The target was a small, largely helical DUF465 domain-containing protein, with this sequence: MNDYINRYQRQYKNALKTYEKLEKVKAEIDFKLKSNPVCSHLHKDLRTVNLDIKITLNEIEHIESHIHQHES

Its site spanned two helical stretches, one near each end of the chain, where hydrophobic side chains lay among glutamates and other polar residues. The binder was a nanobody, and its starting sequence was: EVQLVESGGGVVQPGGSLRLSCAASGFTFSINNMYWYRQAAGIERELIASIYVLGRTIYVDSVKGRFTISRDNSENTMYLQMNSLRAEDTGLYYCAKAKEEGALFPPRNEEDYYWGQGTLVTVSS

Predicted starting complex, target first:
């Protein structure tokens, strides 16, 4: 059974969807910061979103690295 | 609607270079793996290069070291730099995207891709 391959495919799809969503949230925060650049709530939200993006990109990279490089 | 438009094909002498472009629209380019295929007359389309979301690349042996796939997510564009061209590189070059969003592997069936119309590359003296 290739259950681990199916798990990686689901993880990859979900991580890409999460990444897309987080980038949209980040863009909204960036837009609001243009008119309110010292808002502490927006800066806190930006730090949270940036951390979640980093975690999600690490998941994507991990899965992509499991696509073996035996093909040149 | 998903659209893929290739450009940059032409006639070139052996040993020459060409740069192909694939302009993409109708989907979120930055979260999709992208592919170059080619088709010589009388043969099935051949996957020749893949580029993953984070920039990892895979090539078939016949083009490795001569061709370079790249992407520019800010321009929604994928590229294929072709150097040291040979007569056997002659064919129609397609960019492709899997229909399934978030697909990790290139689909095996041609019906599971969106395709461009292709750009013709002719390598002859």
């Amino acid at each position: 059974m290739n259950d681990y391959i199916n798990r990686y495919q689901r993880q990859y799809k979900n991580a890409l969807k999460t990444y897309e969503k987080l980038e949209k949230v980040k863009a909204e925060i960036d837009f609001k910061l243009k008119s309110n650049p010292v808002c502490s709530h927006l800066h806190k939200d930006l730090r949270t979103v940036n951390l979640d993006i980093k975690i999600t990109l690490n998941e994507i990279e991990h899965i992509e690295s499991h696509i073996h490089q035996h093909e040149s | 609607e998903v659209q893929l438009v290739e450009s940059g094909g032409g006639v070139v002498q052996p040993g020459g270079s060409l740069r192909l472009s694939c302009a993409a629209s109708g989907f979120t380019f930055s979260i999709n793996n992208m592919y170059w295929y080619r088709q010589a007359a009388g043969i099935e389309r051949e996957l020749i290069a893949s580029i993953y979301v984070l920039g990892r690349t895979i090539y078939v042996d016949s083009v490795k070291g001569r061709f370079t796939i790249s992407r520019d997510n800010s321009e929604n564009t994928m590229y294929l730099q072709m150097n040291s061209l040979r007569a056997e590189d002659t064919g129609l070059y397609y960019c492709a995207k899997a229909k399934e969003e978030g697909a990790l592997f290139p689909p095996r069936n041609e019906e599971d891709y969106y395709w461009g119309q292709g750009t013709l590359v002719t390598v002859s003296s």

Nothing here was measured in an experiment; the structures and the effects on binding were all computed. Residues are numbered sequentially along each chain, not by an antibody scheme.

At the start, the binder's CDR1 lay against target Tyr12, Leu16 and Glu20, CDR2 mostly covered the stretch from Ile60 to Ile67, and CDR3 reached across both helices. Each mutant was compared with its parent, the best design up to that point.

G102E, in CDR3, reduced predicted binding. The glycine had only grazed target Tyr12, Lys13 and Leu16. A charged side chain may have been hard to fit so close to the helix, but the mutant could not be placed reliably enough to tell.

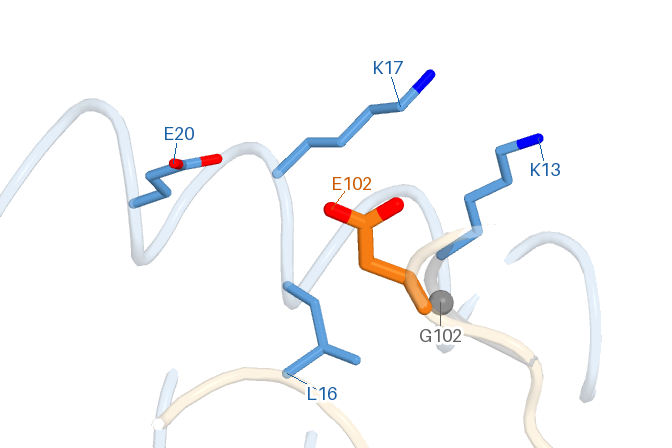
G102E is shown with the old residue in gray, the new one in orange, and target Lys13, Leu16, Lys17 and Glu20 in blue. Each close-up shows one of several predicted models, with close polar atoms joined by dashes; the description keeps to bonds found in a majority of the models.

The paired CDR2 swaps L54I and R56N made a far poorer predicted binder. Leu54 had rested against target Ile60, Glu61 and Glu64, with its backbone hydrogen-bonded to Glu64, while Arg56 lay against Ser65. Branching nearer the backbone at 54 or losing charge at 56 could each have hurt, but the swaps came together and the mutant's pose was uncertain.

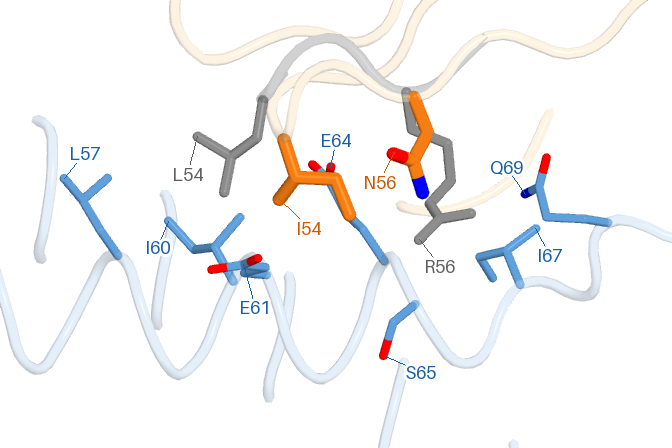
L54I and R56N are laid onto the parent's pose, near target Ile60, Glu61, Glu64 and Ser65.

With V53N, also in CDR2, predicted affinity fell steeply. Val53 had packed against target Leu16 while its backbone bonded to Glu64, linking the two helices. No dependable pose emerged for the mutant, though a polar amide was probably a poor partner for the leucine.

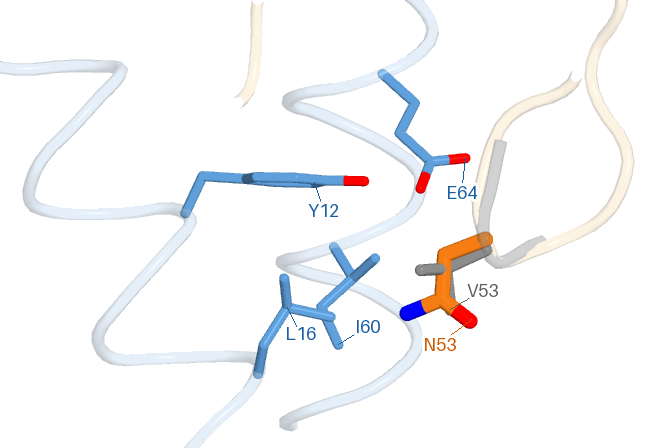
V53N is shown among target Tyr12, Leu16, Ile60 and Glu64.

T28Y, in CDR1, left predicted binding essentially unchanged. The tyrosine still leaned on target Glu20 but lacked the threonine's hydrogen bond to it, suggesting that the bond was worth little. The parent was retained.

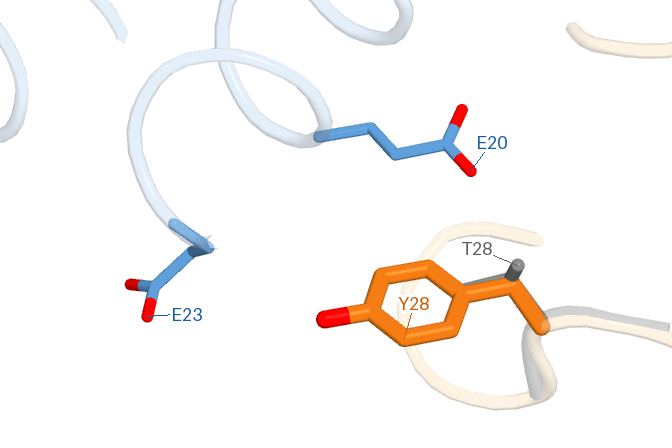
T28Y is shown beside target Glu20 and Glu23.

The CDR3 mutant A103V had about the same predicted affinity as the parent and was not kept. Alanine had brushed target Tyr12, and valine brushed Gln9 as well. Elsewhere, binder Ile58 gained contact with target His68, while binder Ile31 left Leu16 and binder Leu54 lost its backbone bond to Glu64. These shifts may have offset one another.

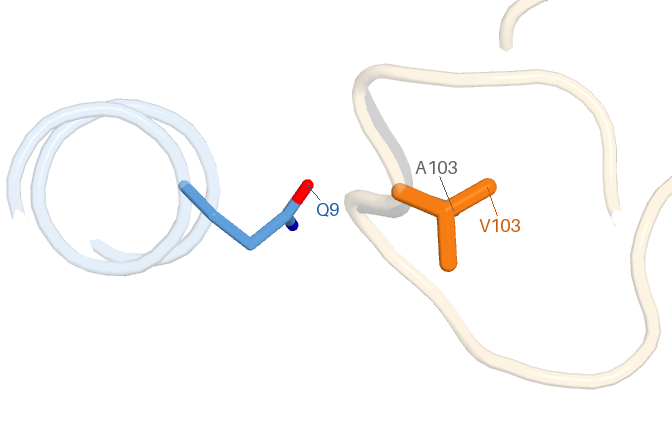
A103V is shown next to target Gln9.

T28V made no appreciable difference to predicted binding, and the threonine stayed. Valine has a similar shape but no hydroxyl, so the hydrogen bond to target Glu20 disappeared and only a faint contact remained. As with tyrosine, the bond appeared dispensable.

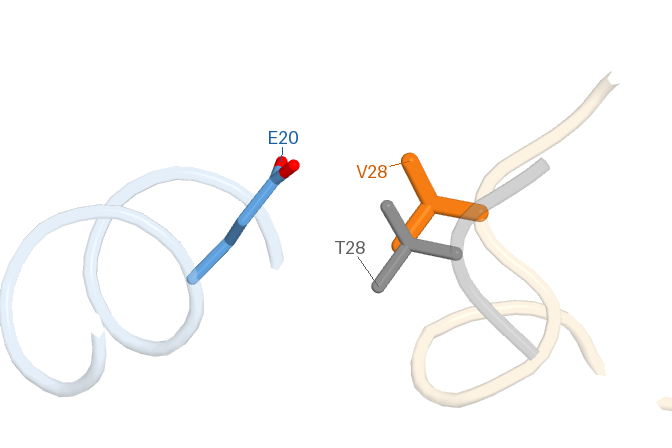
T28V is shown with target Glu20.

When S30R and N33F were combined in CDR1, predicted affinity rose. Ser30 had made no lasting contact, whereas Arg30 just reached target Tyr19, Glu20 and Glu23. Phe33 replaced the asparagine's hydrogen bond to target Tyr12 with packing, plausibly a good match between aromatic rings. In CDR2, Tyr52 shifted from target Ile67 to His68, Arg56 hydrogen-bonded to Ser65, and the Thr57 backbone bonded to His68. Binder Ile31 lost its packing against Glu20. Neither swap could be credited alone, and both passed into the new parent.

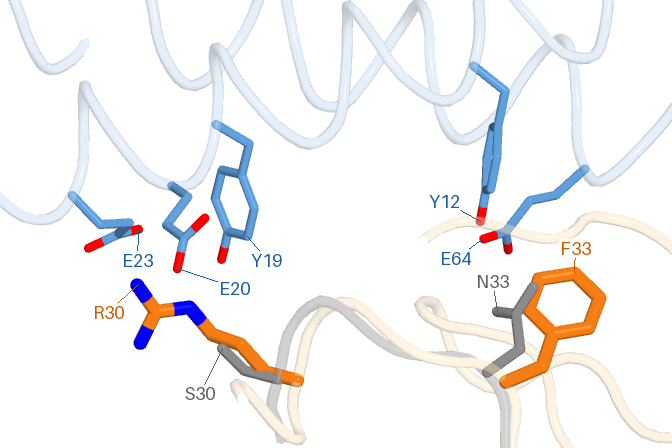
S30R and N33F are shown with target Tyr12, Tyr19, Glu20, Glu23 and Glu64.

L104F, in CDR3, greatly reduced predicted binding. Leu104 had nestled among target Tyr8, Gln9, Tyr12, Ile63 and Ile67, with a backbone hydrogen bond to Gln9. Phenylalanine reached Ile5 but lost Ile63 and that bond, and its binder neighbor Phe105 came off Ile67. The ring was probably a poor shape for this hollow between the helices, and added CDR1 contacts with target Tyr19 and Glu20 did not compensate.

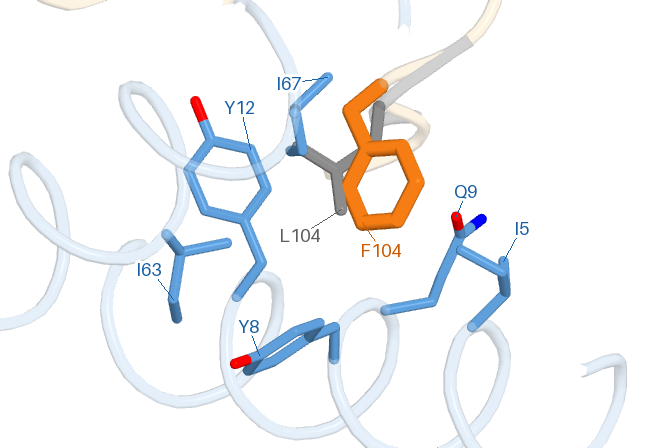
L104F is shown among target Ile5, Tyr8, Gln9, Tyr12, Ile63 and Ile67.

For R56A, predicted affinity was much lower. This CDR2 arginine had formed a salt bridge with target Glu61, hydrogen-bonded to Ser65, and lain along Ser65 and His68. Alanine did none of this, and binder Thr57 and Ile58 also lost their hold on His68. The long, positive side chain seemed to anchor that stretch of the loop.

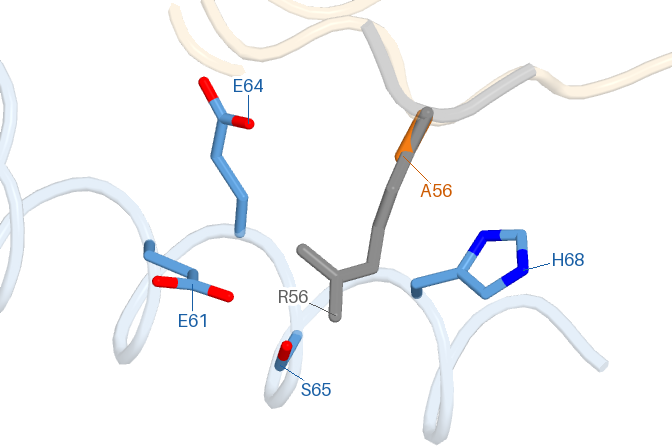
R56A is shown with target Glu61, Glu64, Ser65 and His68.

The double mutant F33P and R56L was a poorer predicted binder. Proline kept only a trace of the phenylalanine's contact with target Tyr12. Leu56 packed against target Glu64 and His68 but could not supply the salt bridge, and the backbone bonds from binder Thr57 to His68 and binder Gly102 to Gln9 were lost. Either swap could have contributed to the decline.

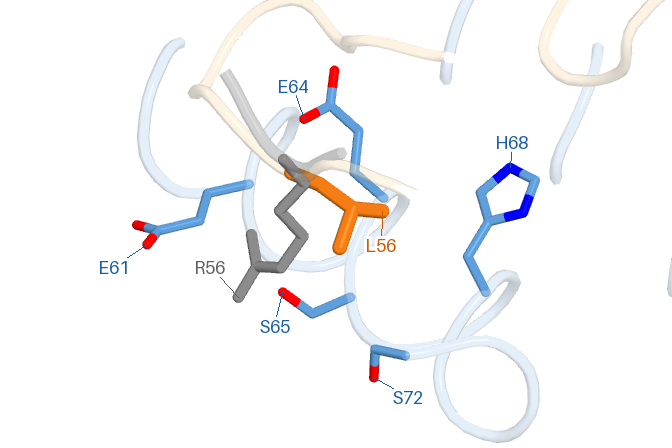
R56L is shown near target Glu61, Glu64, Ser65, His68 and Ser72.

F105R, in CDR3, improved predicted binding. Phe105 had rested on target Ile5, Ile67 and Glu71. Arginine kept the Ile5 contact, hydrogen-bonded to Asn2 and formed a salt bridge with Glu71. This polar edge of the site apparently suited a side chain with a greasy stem and a charged tip. The mutant became the parent.

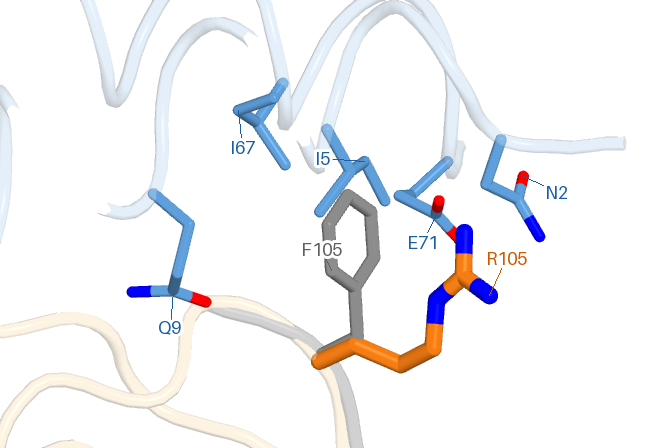
F105R is shown with target Asn2, Ile5, Gln9, Ile67 and Glu71.

After E110P, further along CDR3, predicted affinity stayed about level. Neither glutamate nor proline made sustained contact with the target, consistent with a position outside the interface. The swap was not carried forward.

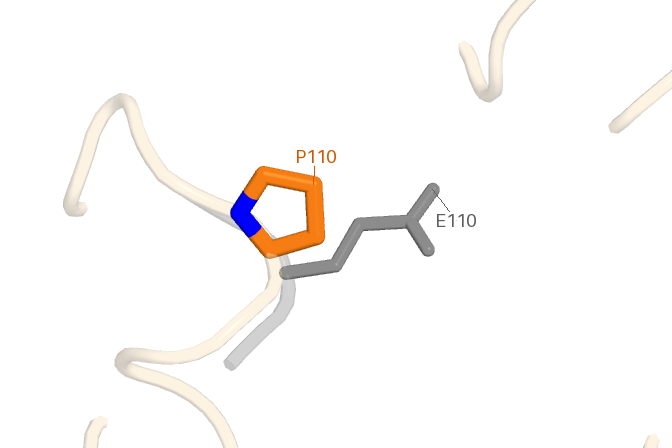
E110P is shown with no target residue close enough to draw.

E101P left predicted binding much as it was and was also set aside. Both residues at this CDR3 position only skimmed target Lys13, so the glutamate's opposite charge had probably contributed little.

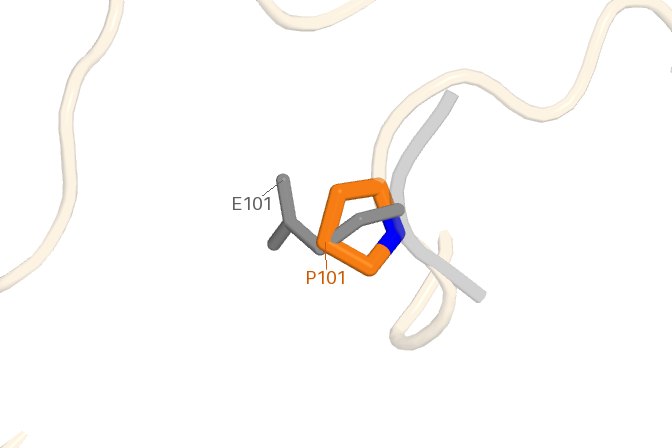
E101P is shown alone, with no target residue within drawing range.

The CDR2 swap I58H lowered predicted affinity. Isoleucine had lain against both target His68 and Glu71, but histidine kept only Glu71. The aliphatic side chain seemed to cover the target's His68 better than a more polar ring could.

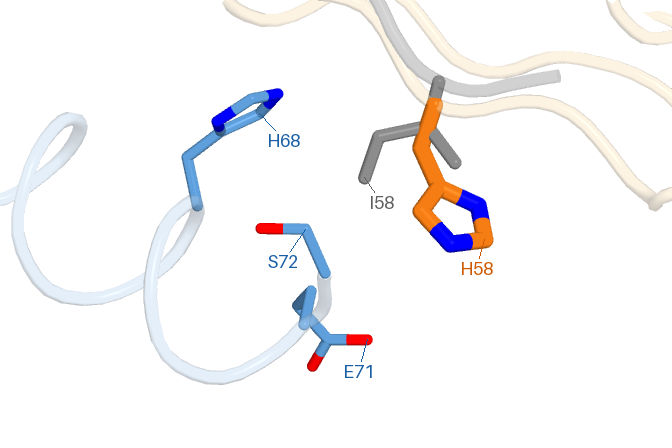
I58H is shown beside target His68, Glu71 and Ser72.

A103L gave a better predicted binder, which took over as the parent. Alanine in this CDR3 position had lightly touched target Gln9; leucine touched both Gln9 and Lys13, still lightly, while binder Ile31 lost its packing against Leu16. Leucine's longer reach may have covered surface that valine had missed, but the contacts did not clearly explain the gain.

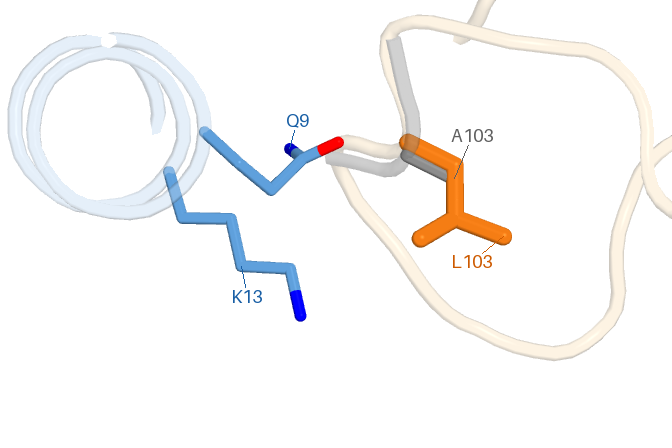
A103L is shown with target Gln9 and Lys13.

With R56G, predicted binding was reduced. Glycine gave up the salt bridge to target Glu61 and the packing along Ser65 and His68, and binder Ile58 slipped off Glu71. The penalty was milder than alanine's in an earlier parent, but again suggested that the arginine supported its neighbors.

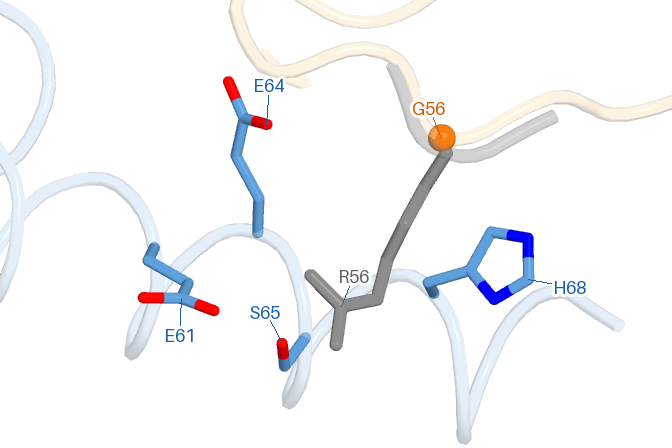
R56G is shown near target Glu61, Glu64, Ser65 and His68.

L104F was then made in the parent carrying Leu103 and Arg105, and predicted affinity fell sharply. This time phenylalanine kept all of the leucine's partners, including the backbone bond to target Gln9. Binder Arg56 and Arg105 even gained packing, although binder Glu101 came close to the like-charged target Glu20. That repulsion or a strained fit may have mattered, but the contacts alone did not account for so large a loss.

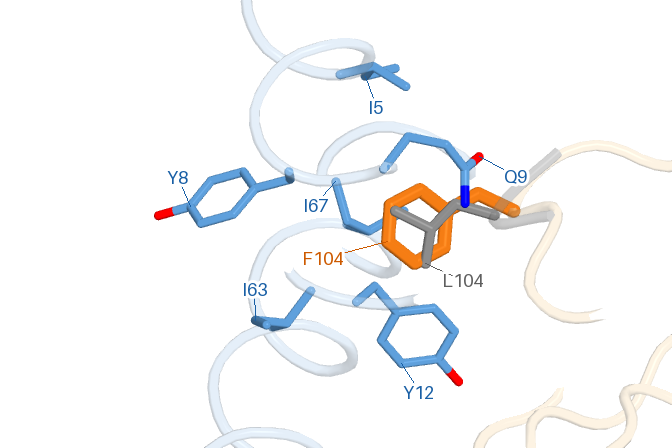
L104F is shown in this parent with target Ile5, Tyr8, Gln9, Tyr12, Ile63 and Ile67.

R30A, in CDR1, had little effect on predicted affinity, and the parent stood. Arg30 by then lay against target Tyr19 and Glu23; alanine lost those contacts, while binder Arg105 gained packing against Glu71. This hinted that N33F had supplied most of the earlier joint gain, although that swap was never tested alone.

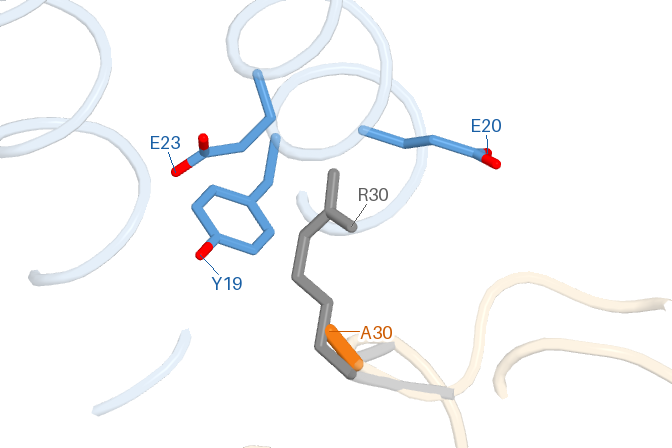
R30A is shown with target Tyr19, Glu20 and Glu23.

The best design overall carried S30R, N33F, A103L and F105R. It was a far better predicted binder than the start, with a confidently modelled interface. Its sequence was: EVQLVESGGGVVQPGGSLRLSCAASGFTFRINFMYWYRQAAGIERELIASIYVLGRTIYVDSVKGRFTISRDNSENTMYLQMNSLRAEDTGLYYCAKAKEEGLLRPPRNEEDYYWGQGTLVTVSS

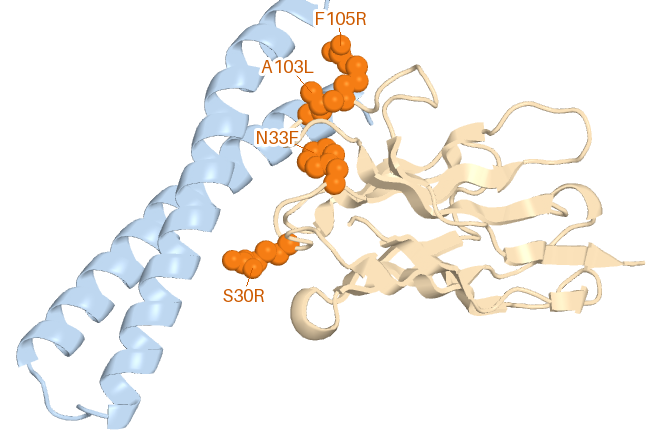
The whole final complex is shown with the target in pale blue, the binder in pale orange, and side chains that differ from the start as orange spheres.

Against this target, the predictions favored a closely fitted hydrophobic center flanked by positive charges. At the center, binder position 104 preferred leucine in the hollow lined by target Tyr8, Gln9, Tyr12, Ile63 and Ile67, and position 53 preferred nonpolar valine against Leu16. The best design also kept Leu54 against target Ile60, Glu61 and Glu64, and set an aromatic ring at 33 against Tyr12, though both positions were varied only in paired swaps. Aliphatic side chains did well nearby, with isoleucine at 58 and leucine at 103.

On the flanks, arginine was favored at binder positions 56 and 105, where it could pack along the target and pair with Glu61 and Glu71, respectively. Backbone hydrogen bonds tied CDR2 to target Glu64 and His68 and CDR3 to Gln9. Binder Glu100 formed a salt bridge with target Lys13, but its worth was not tested. Binder positions 28, 30, 101 and 110 tolerated the swaps tried without any clear predicted benefit.

The predictions weighed most heavily against phenylalanine at 104, a polar amide at 53, alanine at 56, and the pairing of L54I with R56N. They also disfavored glycine at 56, histidine at 58, glutamate in place of Gly102, and F33P combined with R56L.